A tryptophan, the only one in its chain, marks the site in question on acyl carrier protein from Pedobacter. It sits in an acidic loop just ahead of a helix, and the binder, an antibody Fv, reaches across both. All structures and verdicts on binding here come from computer predictions, not from measurements.

Target sequence: MEEHKFLINFSKQFDETDPELIKIDTNFRELDEWSSLTALSVMAMSDTEYGVNLTAEDLGKSSTLADIYRIIKGKL

Starting binder: VH: QVQLQESGPGLVKPSETLSLTCSVSGGGFTKAQLTWIRQPPGKGLEWVGYIFSKRIIEYNPSLKSRITISVAPSKNHFSLELTSMTAADTAVYYCARRQLKNLRIQDYWGQGTLVTVSS VL: DIVMTQSPVSLPVTPGEPASISCNSSQSLDEPNGESSLDWYLQKPGQSPKLMIYLFSKRYFGVPDRFSGSGSGTDFTLKISRVEAEDVGVYYCMQDSLLPFTFGPGTRVDIK

Structure prediction before any mutation:
Amino acid sequence: MEEHKFLINFSKQFDETDPELIKIDTNFRELDEWSSLTALSVMAMSDTEYGVNLTAEDLGKSSTLADIYRIIKGKL
Amino acid sequence: QVQLQESGPGLVKPSETLSLTCSVSGGGFTKAQLTWIRQPPGKGLEWVGYIFSKRIIEYNPSLKSRITISVAPSKNHFSLELTSMTAADTAVYYCARRQLKNLRIQDYWGQGTLVTVSS
Amino acid sequence: DIVMTQSPVSLPVTPGEPASISCNSSQSLDEPNGESSLDWYLQKPGQSPKLMIYLFSKRYFGVPDRFSGSGSGTDFTLKISRVEAEDVGVYYCMQDSLLPFTFGPGTRVDIK
Repeated sequence: MEEHKFLINFSKQFDETDPELIKIDTNFRELDEWSSLTALSVMAMSDTEYGVNLTAEDLGKSSTLADIYRIIKGKL
Repeated sequence: QVQLQESGPGLVKPSETLSLTCSVSGGGFTKAQLTWIRQPPGKGLEWVGYIFSKRIIEYNPSLKSRITISVAPSKNHFSLELTSMTAADTAVYYCARRQLKNLRIQDYWGQGTLVTVSS
Repeated sequence: DIVMTQSPVSLPVTPGEPASISCNSSQSLDEPNGESSLDWYLQKPGQSPKLMIYLFSKRYFGVPDRFSGSGSGTDFTLKISRVEAEDVGVYYCMQDSLLPFTFGPGTRVDIK
């Protein structure tokens, strides 16, 4: 699982968020577009792209994209 | 343009299983939150559960052991099964679809269908 | 579970006058991005609920600008600047911050 590709896949879940704001140390909860629906899109992306069940609990314990990346990578 | 319509029996006997279907026209299931909500006569609204993007399913814990939500994407349907019905389950059942696209929320509800549990 | 409460239970209104409905949650609905996970629905007599306001303050498409939402934390308000006859019905707040999603008990708005 490559970090750069993960950042691209994550950024695709957003319609207006500038992809350059999506970096590994970004706090995703502070993004203007973050909401319950974008959270669900990220969870669905984890399943479709990586075959990993990223749960609401996993997201609740996470603050940065690095946190999400580590969770997905650890479940591969 | 998106339209939802509930269908199923209006009368269910105690201990039997309720099966409801929601037909969805004018919208797909990808990145869509498909929800069941119910309203007992003269009372407020209760969230039953949802399925998101055909994959992510969540149920109200109060109903979790009795409930199954599923999709039939090729038929543009999603369904609710609720087992072991009692009088407390008498309600109008609504299906709803929510989607975020191009920063615009789409939120559509069916008309609702009354389900009465009676011996 | 997050318990939602609303006041008043019943709100008789005179057309042309302002109206205000309160919603309170048992815990904060705030998100770090400055939004709050609170929606407002209107259920007109004999109809299904219709979304009016989402993310505490955003008007749904087609909702007149006389409707506004505000608040933060546990305290939220729906305001109607000038009530019209078509605004009658039951208003529900709903939170989708924490599962299970929960609704307030409703506020009935009727013409005096």

Residues marked HC (heavy chain) or LC (light chain) belong to the binder, and unmarked ones to the target. Numbering runs sequentially along each chain, with no antibody scheme. Each step mutates the baseline, meaning the best design so far.

At the start, the HC covers helical Leu37 and Leu40 and reaches Asp47, while its CDR-H3 meets loop residues Asp15, Glu16 and Glu33. The LC lies along the stretch from Arg29 to Ser36.

Q: Is HC L100R likely to strengthen binding?

A: Yes, likely. HC Leu100, in CDR-H3, packs only against Leu37. Arginine keeps that contact, adds Thr38 and forms salt bridges with Asp15 and Glu33. Its long stem and charged tip seem to suit a spot where a nonpolar surface borders acidic loops. The mutation joins the baseline.

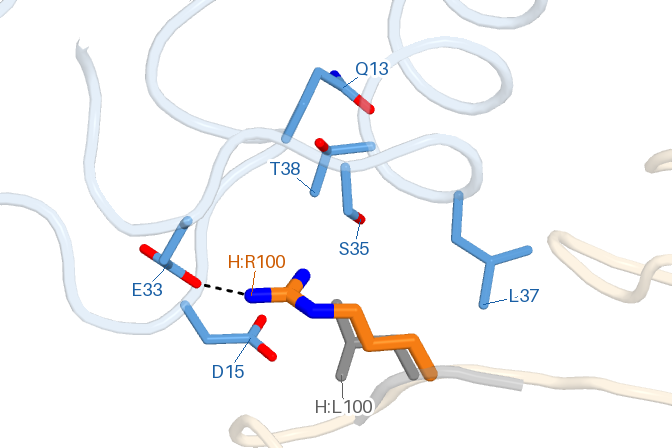
HC L100R near Asp15, Glu33, Leu37 and Thr38, with the old side chain gray, the new one orange and target residues blue. The close-ups each come from a single predicted structure, whose polar contacts are dashed; a bond that most other predictions lack is treated as absent in the text.

Q: Is HC L103H expected to increase the affinity of the binder for the target?

A: No; little change is expected. HC Leu103, also in CDR-H3, rests against Glu16 and Glu33. Histidine packs against Glu16 and hydrogen-bonds to it but lets go of Glu33, apparently an even trade. The baseline keeps leucine.

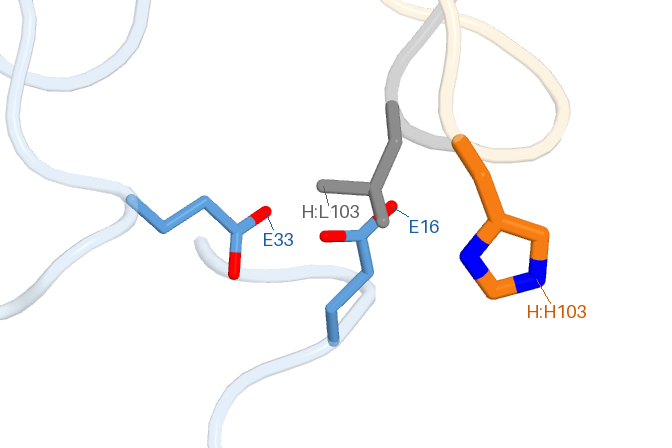
HC L103H beside Glu16 and Glu33.

Q: Is the binder predicted to bind better with HC E58L and HC R100N?

A: No, far worse in the prediction. HC Glu58, in CDR-H2, only grazes Ala56, and leucine finds no lasting contact. HC Asn100 still meets Leu37 but loses Thr38 and the salt bridges to Asp15 and Glu33. Elsewhere, LC Glu31 pairs with Arg29, while HC Ile56 leaves Leu40 and LC Asn33 loses its bond to the Asp32 backbone. The missing positive charge is the likelier cause, though neither mutation is tested alone. Both are dropped.

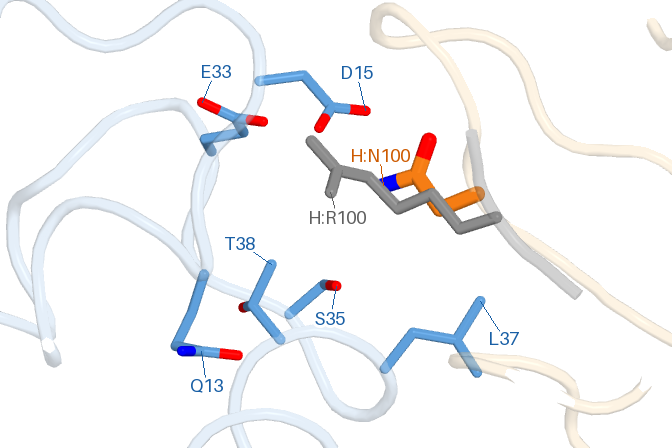
HC R100N near Asp15, Glu33, Leu37 and Thr38.

Q: Is the variant with HC Y50V and HC F52L predicted to retain less affinity than the baseline?

A: Yes, much less is predicted. In CDR-H2, HC Tyr50 covers Leu40, and HC Phe52 spreads over Leu37, Leu40, Ser41 and Ala44. With both rings replaced, the binder cannot be placed reliably on the target. Smaller side chains may leave this helical face poorly covered, but the blame cannot be divided. The rings stay.

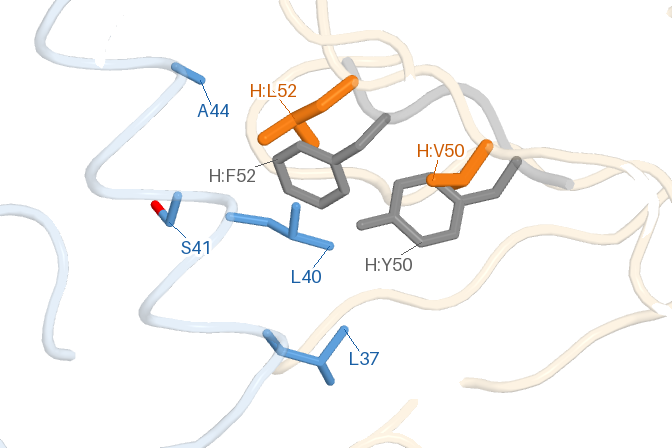
HC Y50V and HC F52L by Leu37, Leu40, Ser41 and Ala44.

Q: Can you tell me if HC R55Y is predicted to compromise binding?

A: Yes, modelled binding is compromised. HC Arg55, in CDR-H2, lies against Asp47 and forms a salt bridge with it. Tyrosine packs against Thr48 instead, and LC Asn33 loses its bond to the Asp32 backbone. A neutral ring seems a poor substitute for the charge pair, so arginine remains.

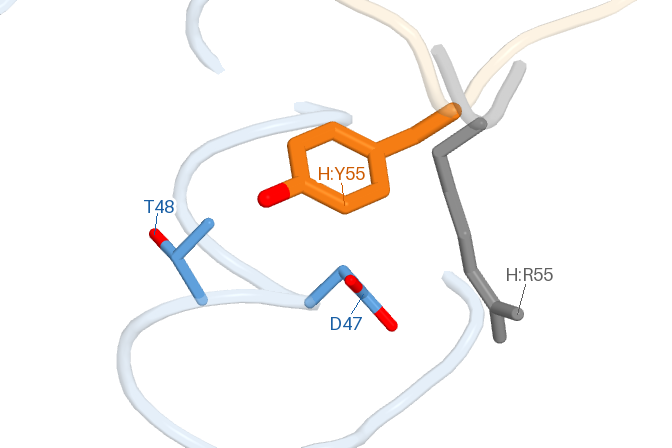
HC R55Y next to Asp47 and Thr48.

Q: Are HC Y50H and HC R98G likely to strengthen binding?

A: No, they probably weaken it greatly. In the baseline, HC Tyr50 meets Leu40, and HC Arg98 of CDR-H3 leans on Leu37. The variant yields no trustworthy bound structure. Histidine is smaller than tyrosine and glycine has no side chain, so either could uncover a leucine. Neither is kept.

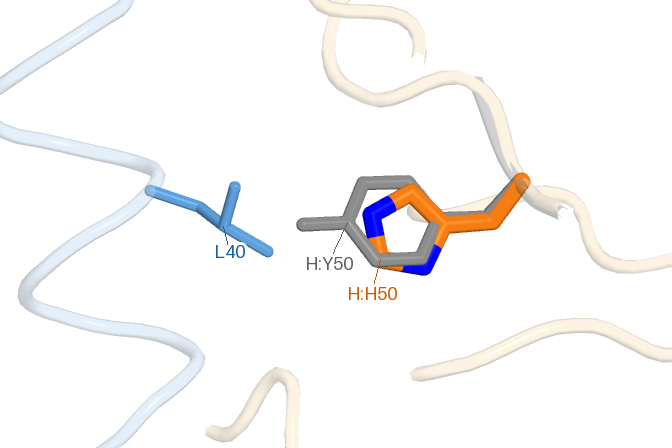
HC Y50H near Leu40, with the variant laid onto the earlier design's pose.

Q: Is HC Y50T expected to increase affinity for the target?

A: No; a large decrease is expected. Once the ring against Leu40 gives way to a short, polar threonine, the binder's position becomes uncertain. Changing HC Tyr50 is thus damaging even by itself, which suggests that its bulk helps seat the antibody. The baseline stands.

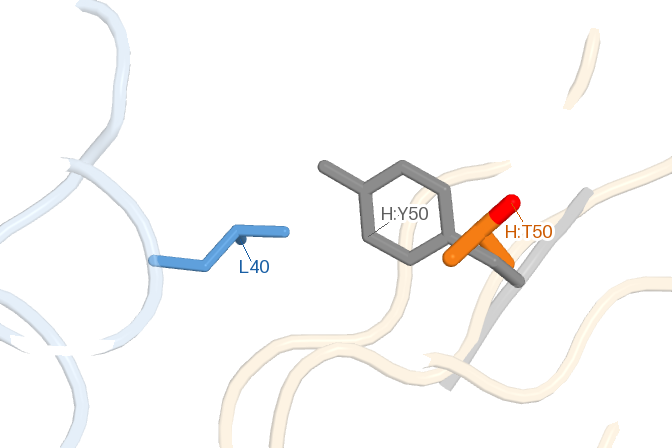
HC Y50T near Leu40, with the variant superimposed on the earlier design's pose.

Q: Does the model have the binder binding better with HC N102R?

A: No, about the same in the model. HC Asn102, in CDR-H3, hydrogen-bonds to Asp15 through its backbone. Arginine preserves that bond and adds a salt bridge to Glu16, while LC Asn33 loses its hold on the Asp32 backbone. An extra charge pair does not guarantee a gain, and asparagine stays.

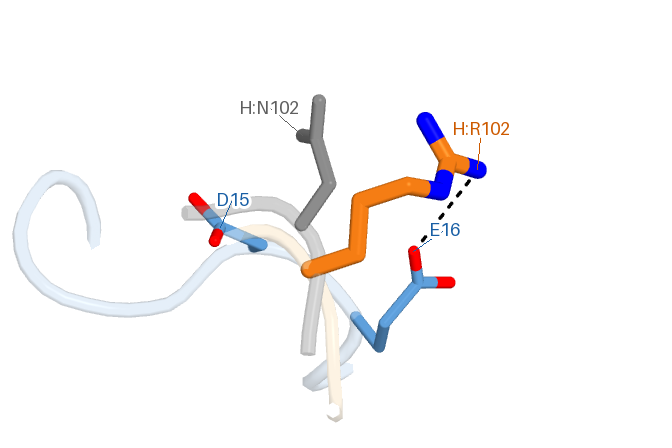
HC N102R beside Asp15 and Glu16.

Q: Is the HC N102K variant expected to retain less affinity than the baseline?

A: No, it should retain about the same. Lysine makes the same backbone bond to Asp15 and adds nothing. Since asparagine, arginine and lysine fare alike, the main chain probably does the work here. The mutation is set aside.

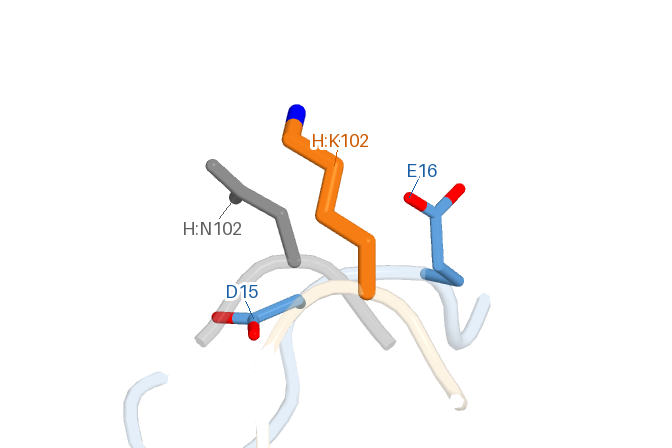
HC N102K beside Asp15 and Glu16.

Q: Can you tell me if LC E35R is predicted to compromise binding?

A: It isn't; it is predicted to strengthen it. LC Glu35, in CDR-L1, has no stable partner. Arginine forms a salt bridge with Asp32 and bonds to its backbone, which LC Asn33 releases. Reversing the charge plausibly turns repulsion from the acidic loop into attraction. The baseline takes this mutation.

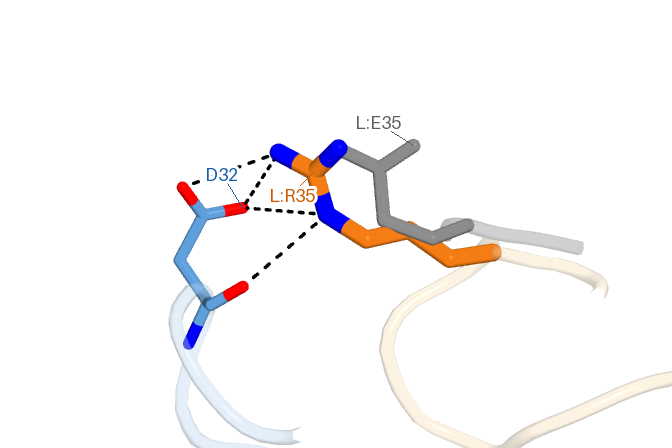
LC E35R next to Asp32.

Q: Are LC R35G and LC D96G likely to strengthen binding?

A: No, they probably weaken it severely. LC Gly35 gives up the grip on Asp32, and LC Gly96, in CDR-L3, merely brushes Ser36, to which aspartate makes a hydrogen bond. HC Arg100 also loses a bond to the Gln13 backbone, and LC Asn33 a main-chain bond with Arg29. Either lost side chain, or the added flexibility, could be responsible. Both mutations are discarded.

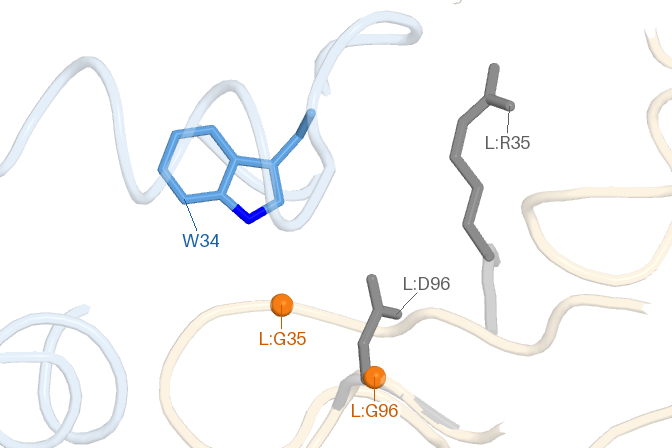
LC R35G and LC D96G with Trp34, the old binder laid onto the new pose.

Q: Is LC L99V expected to raise the binder's affinity?

A: No; no real change is expected. Neither leucine nor valine at this CDR-L3 position stays in touch with the target, so there seems little to gain or lose. Leucine remains.

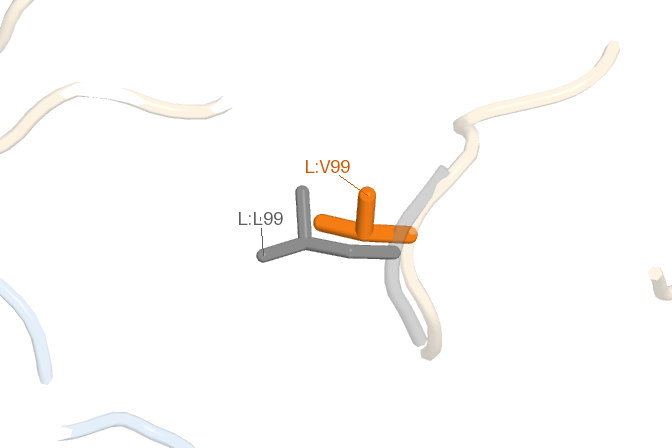
LC L99V, with no target residue close enough to be drawn.

Q: Is the binder predicted to bind better with HC F52Y?

A: No, about the same is predicted. Tyrosine loses phenylalanine's contact with Leu37 but still covers Leu40, Ser41 and Ala44. The ring appears to do the same job with or without a hydroxyl. The baseline keeps phenylalanine.

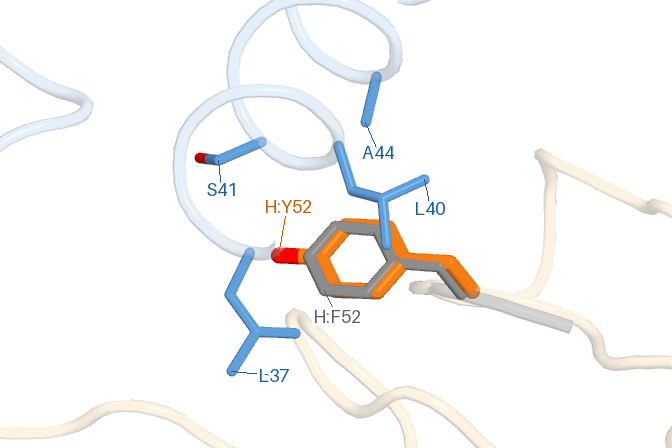
HC F52Y over Leu37, Leu40, Ser41 and Ala44.

Q: Is the variant with HC L103G and LC S37D predicted to retain less affinity than the baseline?

A: No, it is predicted to hold more. HC Gly103 trades leucine's packing against Glu16 and Glu33 for a backbone bond to Asp15. In CDR-L1, where LC Ser37 has no regular contact, aspartate packs against Ser36 and bonds to its side chain and backbone. LC Asp96 now binds Ser36 through its own backbone instead. Glycine may let the loop settle closer, and a carboxylate suits the hydrogen-bond donors at the start of a helix. Their shares are unknown, and both enter the baseline.

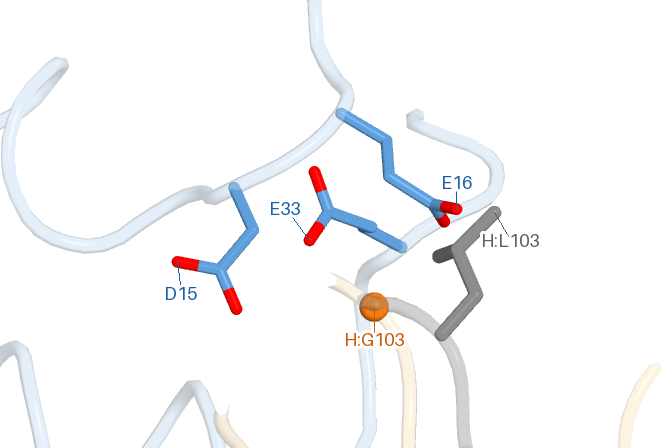
HC L103G near Asp15, Glu16 and Glu33.

Q: Can you tell me if LC P32W is predicted to compromise binding?

A: Yes, modelled binding is badly compromised. LC Pro32, in CDR-L1, packs against Arg29, whereas tryptophan makes only a backbone bond to it. LC Arg35 gains a bond to the Leu31 backbone, but LC Asn33 loses its main-chain bond with Arg29, HC Lys31 releases Gln13, and HC Arg100 leaves Thr38. Such scattered changes suggest that swapping compact, rigid proline for a bulky ring shifts the whole binder. Proline stays.

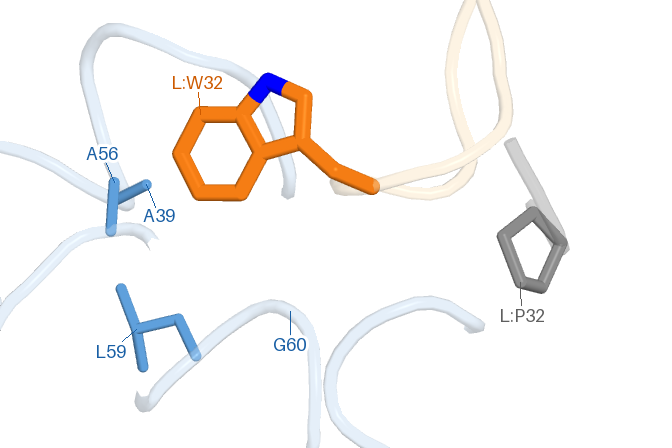
LC P32W with Ala39, Ala56, Leu59 and Gly60, the old binder laid onto the new pose.

Q: Is HC I105L likely to strengthen binding?

A: No, it is probably neutral. Both isomers only skim Leu37 from this CDR-H3 position, and HC Arg100 slips off Thr38 at no evident cost. The baseline is unchanged.

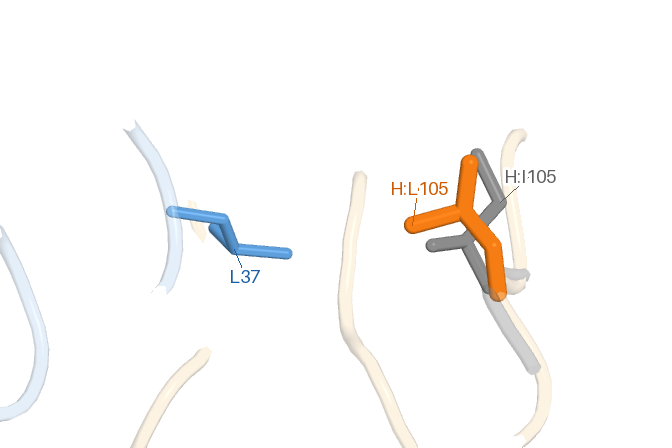
HC I105L near Leu37.

Q: Are HC Y50F and LC D37T expected to increase affinity for the target?

A: No; a decrease is expected. HC Phe50 still covers Leu40, but LC Thr37 loses aspartate's hydrogen bonds and hardly reaches Ser36. LC Asp96 returns to its earlier bond with Ser36, and HC Arg100 gains packing against Glu33 while releasing the Gln13 backbone. The contacts point to the lost aspartate, although the missing tyrosine hydroxyl cannot be ruled out. Neither mutation is adopted.

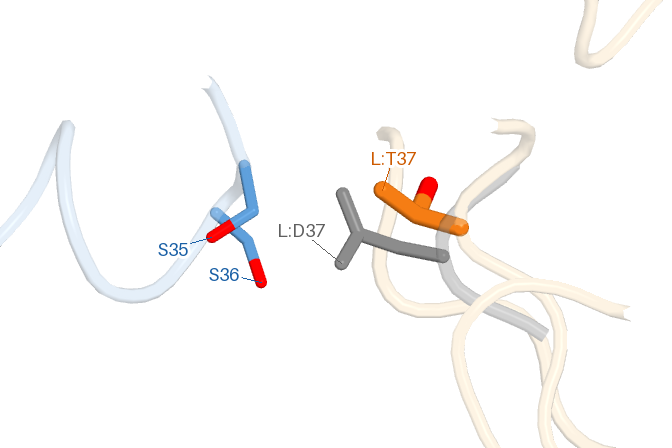
LC D37T beside Ser35 and Ser36.

The best design overall carries HC L100R, HC L103G, LC E35R and LC S37D. It is predicted to bind far better than the starting antibody, with moderate confidence in the modelled interface.

Final binder: VH: QVQLQESGPGLVKPSETLSLTCSVSGGGFTKAQLTWIRQPPGKGLEWVGYIFSKRIIEYNPSLKSRITISVAPSKNHFSLELTSMTAADTAVYYCARRQRKNGRIQDYWGQGTLVTVSS VL: DIVMTQSPVSLPVTPGEPASISCNSSQSLDEPNGRSDLDWYLQKPGQSPKLMIYLFSKRYFGVPDRFSGSGSGTDFTLKISRVEAEDVGVYYCMQDSLLPFTFGPGTRVDIK

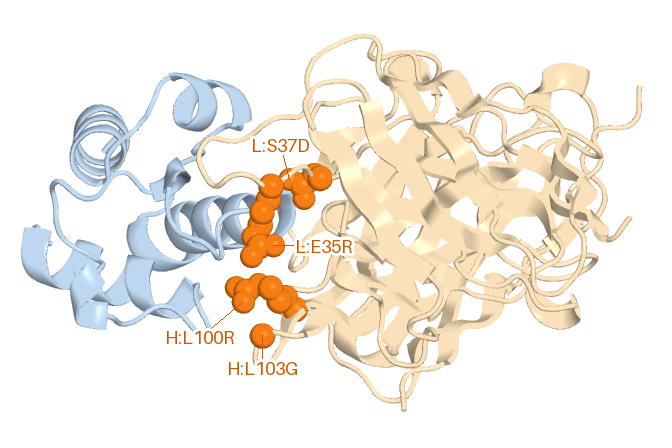
The whole final complex, with the target pale blue, the binder pale orange and side chains that differ from the start as orange spheres.

On the helical face from Leu37 to Ala44, the predictions favor large aromatic side chains: tyrosine at HC 50, and phenylalanine or tyrosine at HC 52. Around it they favor arginines that reach particular acids, with HC Arg100 at Asp15 and Glu33, HC Arg55 at Asp47, and LC Arg35 at Asp32. They also favor LC Asp37 at Ser36 together with HC Gly103 at Asp15, a pair whose benefit is seen only jointly. LC Pro32 is best left against Arg29, and HC Arg98 and LC Asp96 are prudent to keep, though neither is changed alone.

The predictions argue against shrinking HC Tyr50, removing the charge-pairing arginines or putting a bulky ring at LC 32. They offer little reward for more positive charge at HC 102, which binds through its backbone, or for conservative swaps at peripheral HC 105 and LC 99.